The starting design is a nanobody modelled against the ribonuclease VapC from Acidobacteriota, lying across helices and a neighbouring strand with its CDR loops and part of its framework. All effects on binding, like the structures, are predictions and may be mistaken.

Target sequence: MSVGRKPSVSSPVVLDTSAIVALLDEEPGADLVRSVIFNAAISAVTLAEAYSILSKRGQDGIAALSEIRFAIEHVIPFTEDQAETAGALRGPTKHAGLSLGDRACIALAIALGVELYTADRIWATLNLPCTIKLIR

Starting nanobody: QVQLQESGGGLVQPGGSLRLSCAASGSISRFNSLGWYRQDPGKGRELVALITREGRALYAGSVKGRFTISRDNAKNTVYLEMSSLKPEDTAVYYCNANRANRELTIEQFWGQGTQVTVSS

The two are predicted to dock like this:
Amino acid sequence: MSVGRKPSVSSPVVLDTSAIVALLDEEPGADLVRSVIFNAAISAVTLAEAYSILSKRGQDGIAALSEIRFAIEHVIPFTEDQAETAGALRGPTKHAGLSLGDRACIALAIALGVELYTADRIWATLNLPCTIKLIR
Amino acid sequence: QVQLQESGGGLVQPGGSLRLSCAASGSISRFNSLGWYRQDPGKGRELVALITREGRALYAGSVKGRFTISRDNAKNTVYLEMSSLKPEDTAVYYCNANRANRELTIEQFWGQGTQVTVSS
Repeated sequence: MSVGRKPSVSSPVVLDTSAIVALLDEEPGADLVRSVIFNAAISAVTLAEAYSILSKRGQDGIAALSEIRFAIEHVIPFTEDQAETAGALRGPTKHAGLSLGDRACIALAIALGVELYTADRIWATLNLPCTIKLIR
Repeated sequence: QVQLQESGGGLVQPGGSLRLSCAASGSISRFNSLGWYRQDPGKGRELVALITREGRALYAGSVKGRFTISRDNAKNTVYLEMSSLKPEDTAVYYCNANRANRELTIEQFWGQGTQVTVSS
């Protein structure tokens, strides 16, 4: 899939795995992700999750992700400060089943002070200290 | 409590350049991110640029390629180098420092703002 290069008019944002998959699979919300992807950051943990999911689809999945990887300017390392935040997020998010990878994504958005785009509606219900933007 | 003070704003012609500085009263090395926001009259503040503790800079699409954020931890100062300025860049510019702690409390510190006016 080709993302195309468009100027973004939005501030930098963080994308989670569901937003990336939505773009790749042309799900509802894909157009919104496309509009911000050139100004997006993702956690390195999010990238690992995306590759893990798409590797199960064989080379077509990997190729598709590789194309949008060029559009994503910033892959941010998972740092010790982010690890502390991700750990602290376990309690408030355990009932919703958020994985360590999900909490790493949230920790990045918190660390940067930017909005987090996701397709997962449950994240908006969790009273997280970052702004959750639902893509659909 | 850290205090932030911006300087370097002013009036400049389109195509011109300015350098904004933000001096902190304490160490900036402890913040997760430092940034510059701007505000048009009657609107909320919008993120212009941020820089992580590790030195990675992120920019709003409208300023990519024209603005550069940097930090000098030894001087506890954050800079915004602005070039190829346009009338649309006219705003009050605010310095921001952001720190999340283990209790999931986000501490934000803001400067008083400095006016940038781009006018022919």

Numbering runs sequentially along each chain, without an antibody scheme. CDR1 meets target A111 and L112, CDR2 spans target P12, H74, I76 and D81, and CDR3 reaches target A88, L89 and I110. Framework K64 forms a salt bridge with target E73. Each candidate carries swaps in the nanobody and is compared with the parent, the best design so far.

What happens with N32G/S33G/L104Y, given that N32 and S33 contact target A111 and L104 rests on target A88 and L89? Predicted binding is much weaker. No reliable pose emerges. Glycines may strip CDR1 of its grip, or tyrosine may fit poorly in leucine's place.

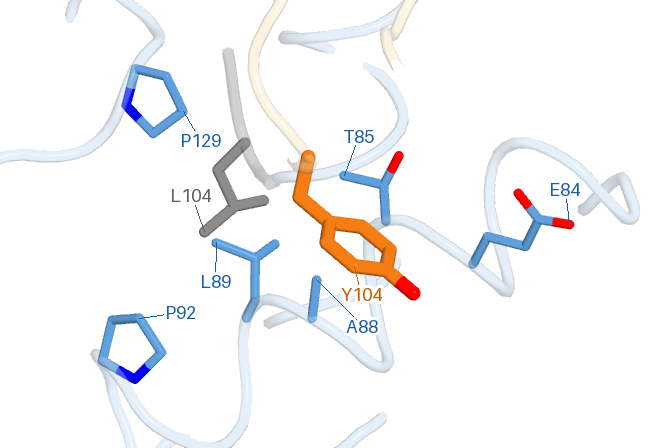
L104Y laid onto the parent's pose near target A88 and L89, with the old side chain gray, the new one orange and target residues blue. These views use one predicted model apiece and draw its polar contacts as dashes; the description keeps to bonds found in a majority of the models.

How does N32Y/L50Q/R53K fare, when the old residues touch target A111, L112 and D81, respectively? It scores far below the parent. Its placement is uncertain, though polar glutamine plausibly makes a poor partner for the target's leucine.

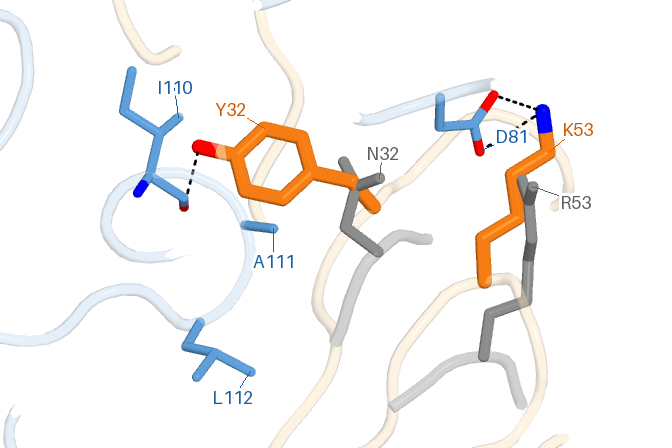
N32Y and R53K near target D81, A111 and L112.

N32R/L50I/Y59W alters residues that meet target A111, L112 and, through a backbone hydrogen bond, N39. What follows? The predicted effect is negative. R32 forms a salt bridge with target E84, I50 keeps target L112, and W59 meets target H74. But binder K64 loses its hydrogen bonds to target F38 and N39, which may outweigh the gains.

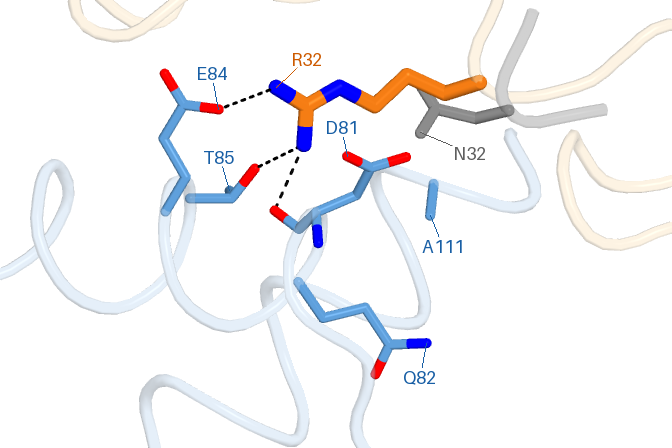
N32R near target D81, E84 and T85.

What about A57L/L58Y/L104F, where A57 grazes target H74, L58 lies against target P12 and H74, and L104 covers target A88 and L89? This is expected to be a much weaker binder. The model finds no convincing pose, perhaps because the larger side chains crowd the interface.

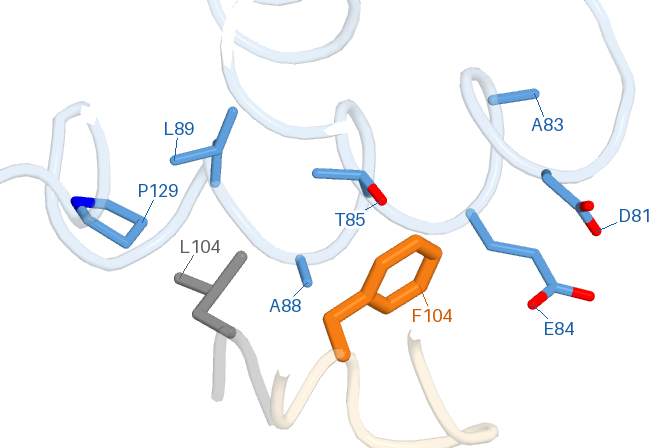
L104F laid onto the parent's pose near target A88 and L89.

T52 brushes target L112, while L58 contacts target P12 and H74. What does T52Y/L58R do? It is predicted to impair binding severely. With no dependable pose, the cause is open, but charge beside the target's proline could be costly.

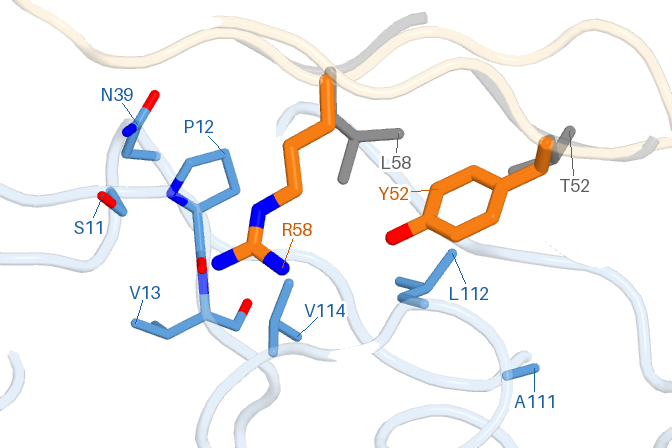
L58R and T52Y laid onto the parent's pose near target P12 and L112.

N32T/I106G replaces residues touching target A111 and, in CDR3, target I110 and P129. How does it compare? It scores far above the parent and takes its place. T32 adds a hydrogen bond to the backbone of target A111, while G106 only skims target P129. Compact, polar threonine plausibly suits this spot, though its share of the gain is not isolated.

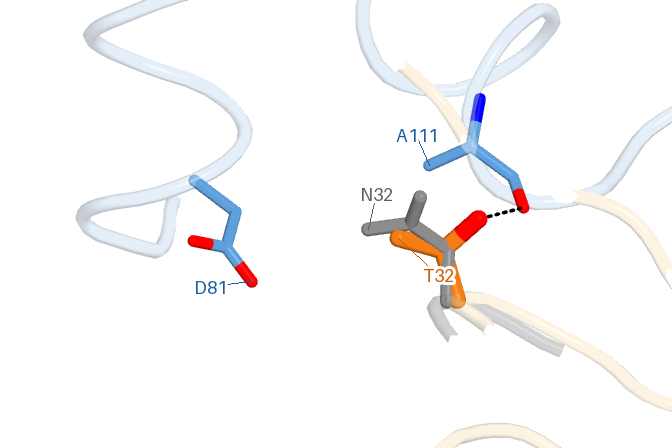
N32T near target D81 and A111.

What comes of R53H/L58G/L104Q, at the salt bridge to target D81 and the contacts with target P12, H74, A88 and L89? Predicted binding is far weaker. No clear pose remains, possibly because both leucines' hydrophobic surfaces are gone.

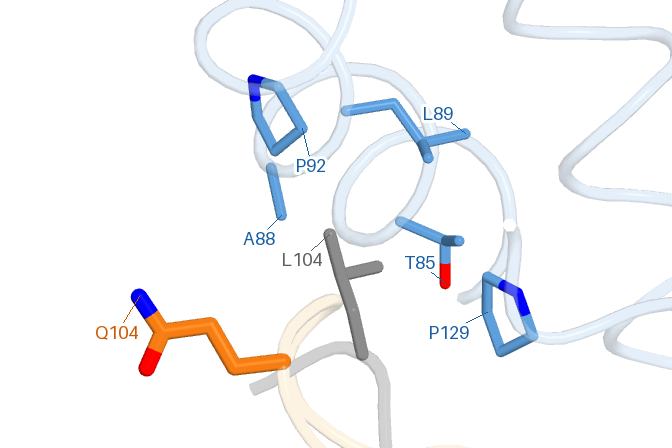
L104Q laid onto the parent's pose near target A88 and L89.

R56 lies on target I76, L58 on target P12 and H74, and N98 on target G113. What is the effect of R56I/L58M/N98R? It is predicted to improve binding and becomes the parent. I56 covers target H74 and I76, M58 additionally reaches target A40 and A41, and R98 keeps target G113. Binder A57 gains a backbone hydrogen bond to target H74. Fuller nonpolar coverage of these strands is a likely reason.

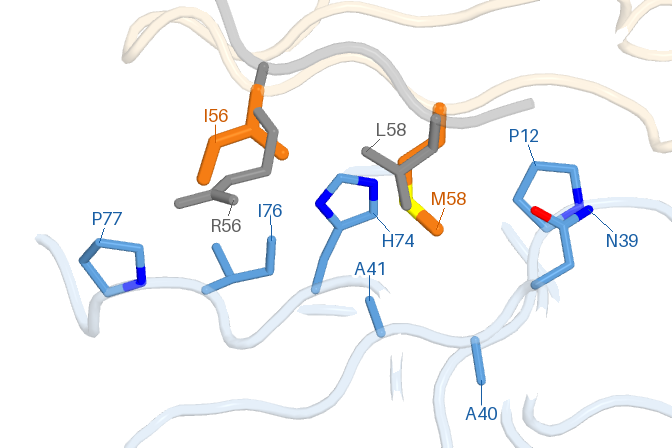
L58M and R56I near target P12, A40, A41, H74 and I76.

T32 hydrogen-bonds to target A111, and R53 pairs with target D81. Where does T32V/R53S land? Predicted binding is about the same, and the parent stays. V32 still touches target D81 and A111 without the hydrogen bond, while S53 has no lasting contact. Neither polar interaction seems essential here.

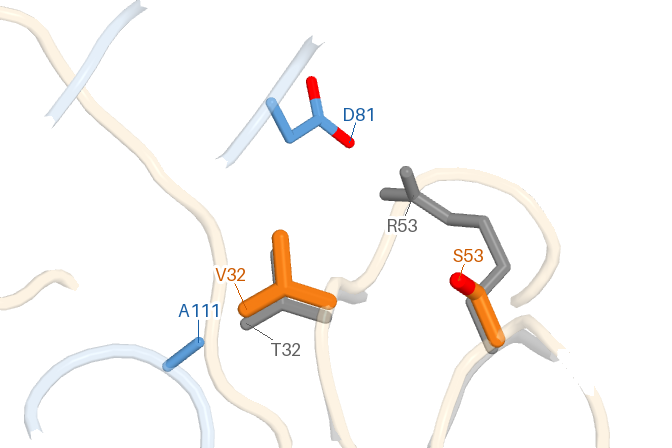
T32V and R53S near target D81 and A111.

And T32R/N101L, with T32 against target D81 and A111 and the backbone of N101 bonded to target T85? The predicted effect is strongly negative. R32 hydrogen-bonds to target T85, but L101 loses contact, and binder A100 and R102 leave target I110 and E84. Either swap may displace CDR3.

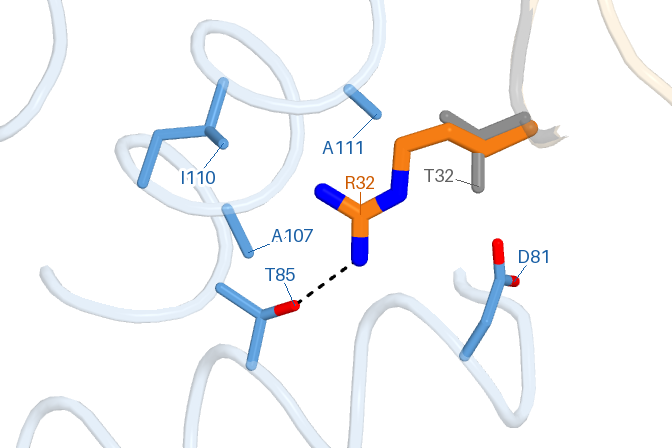
T32R near target D81, T85 and A111.

Neither T105 nor G106 holds a steady target contact. What does T105P/G106I bring? It is expected to be a stronger binder and is carried forward. The restored I106 lies against target I110, P105 grazes target P129, and binder T32 moves its hydrogen bond to target D81. Proline may stiffen the loop while isoleucine supplies hydrophobic contact.

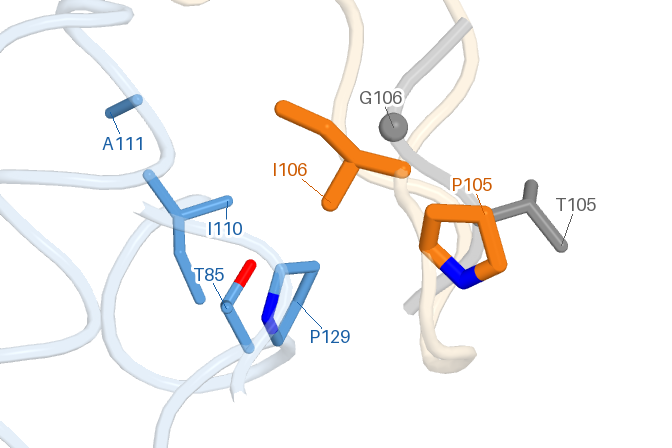
G106I and T105P near target I110 and P129.

How does T32W/R102F/I106Y perform, replacing residues on target D81 and A111, E84, and I110, respectively? It scores well below the parent. W32 and Y106 both touch target I110, but the hydrogen bond to target D81 disappears, and F102 leaves target E84 to brush A88. The rings may be too bulky to seat well.

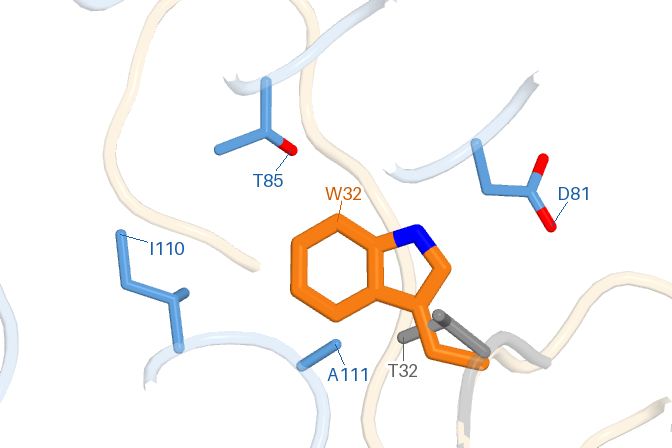
T32W near target D81, I110 and A111.

Y59 bonds through its backbone to target N39, and R98 touches target G113. What happens with Y59S/R98F? Predicted binding is much weaker. Both contacts persist and CDR1's hydrogen bonds rearrange, which does little to explain so large a drop.

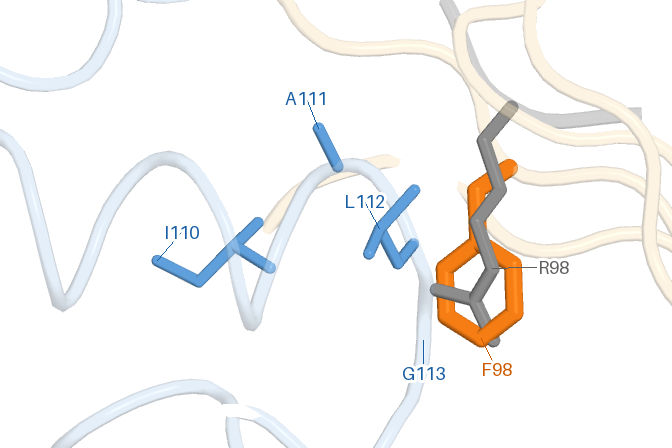
R98F near target L112 and G113.

What of S33E/A57L/L104Y, where S33 meets target A111 and L112, A57 bonds to target H74, and L104 covers target A88 and L89? It is predicted to impair binding greatly. No trustworthy pose results. Glutamate may sit badly beside backbone carbonyls, and the other swaps also appear in earlier candidates with uncertain poses.

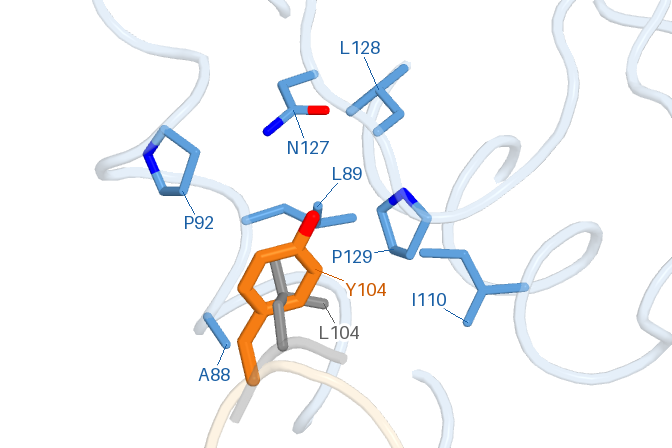
L104Y near target A88, L89 and P92.

S33 hydrogen-bonds to target A111, R98 contacts target G113, and E103 skims target A88. How does S33L/R98T/E103M do? The predicted effect is sharply negative. The pose is unresolved, perhaps because leucine lacks serine's hydroxyl and needs more room.

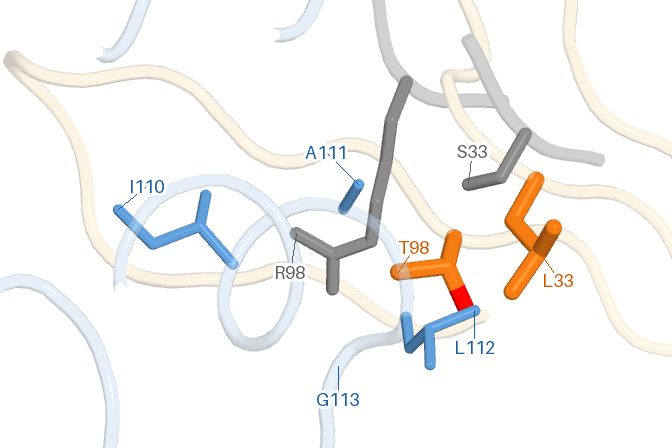
S33L and R98T near target A111, L112 and G113.

E54 sits close to the like-charged target D81, and I106 rests on target I110. What does E54D/I106H change? It scores below the parent. D54 lightly touches target P77 and T79, and H106 meets target T85 and I110, but binder R102 loses target E84. Histidine may be a poorer partner for the target's isoleucine.

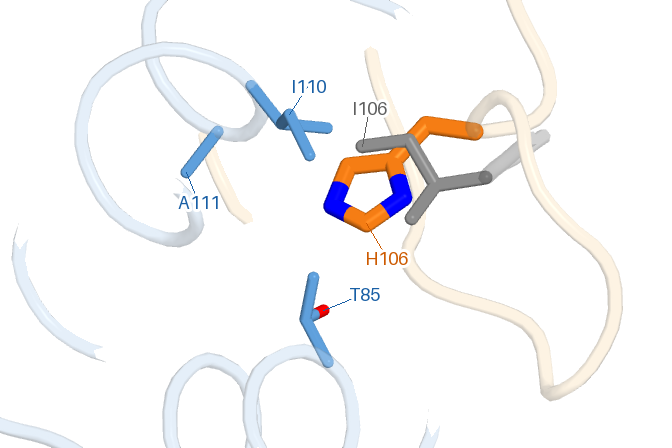
I106H near target T85 and I110.

R53 forms a salt bridge with target D81, which A100 also touches. What results from R53Y/A100K? This is expected to be a far weaker binder. K100 pairs with target E84, but Y53 makes no stable contact, binder R102 loses that glutamate, and binder T32 loses its hydrogen bond. Since R53S was tolerated in an earlier parent, added bulk may matter more than the lost bridge.

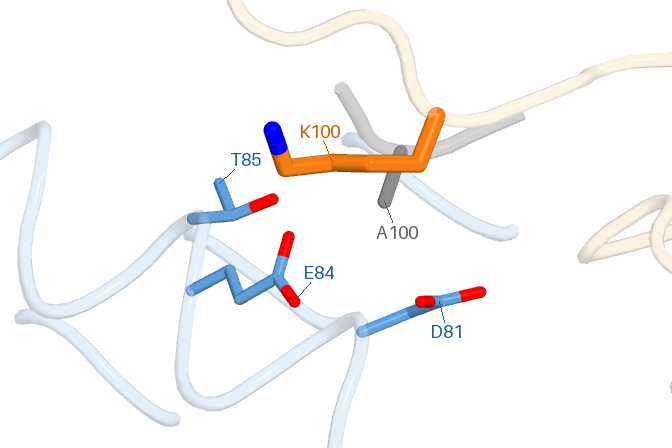
A100K near target D81, E84 and T85.

The best design is N32T/R56I/L58M/N98R/T105P. Its predicted binding is much stronger than the start's, and its interface is modelled with confidence.

Final nanobody: QVQLQESGGGLVQPGGSLRLSCAASGSISRFTSLGWYRQDPGKGRELVALITREGIAMYAGSVKGRFTISRDNAKNTVYLEMSSLKPEDTAVYYCNARRANRELPIEQFWGQGTQVTVSS

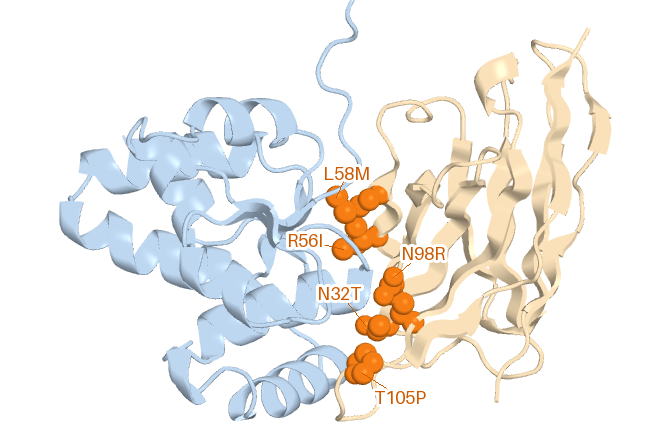
The final complex, with the target pale blue, the binder pale orange and side chains that differ from the start as orange spheres.

The predictions favor nonpolar, non-aromatic side chains on this target's hydrophobic patches: binder I56 and M58 over target P12, A40, A41, H74 and I76, binder L50 on target L112, binder L104 on target A88 and L89, and binder I106 on target I110, helped perhaps by P105. Beside target D81 and A111, they favor compact residues, with threonine or valine at binder position 32 and serine at 33. The best design also keeps binder R98 by target G113, backbone hydrogen bonds from binder A57 and Y59, and the salt bridge from binder K64 to target E73.

The predictions disfavor candidates with large residues at binder positions 32, 33 or 57, any tested replacement of L104, or new salt bridges to target E84 that come with losses elsewhere. Because swaps always come in groups, these preferences remain inferences rather than effects of single residues.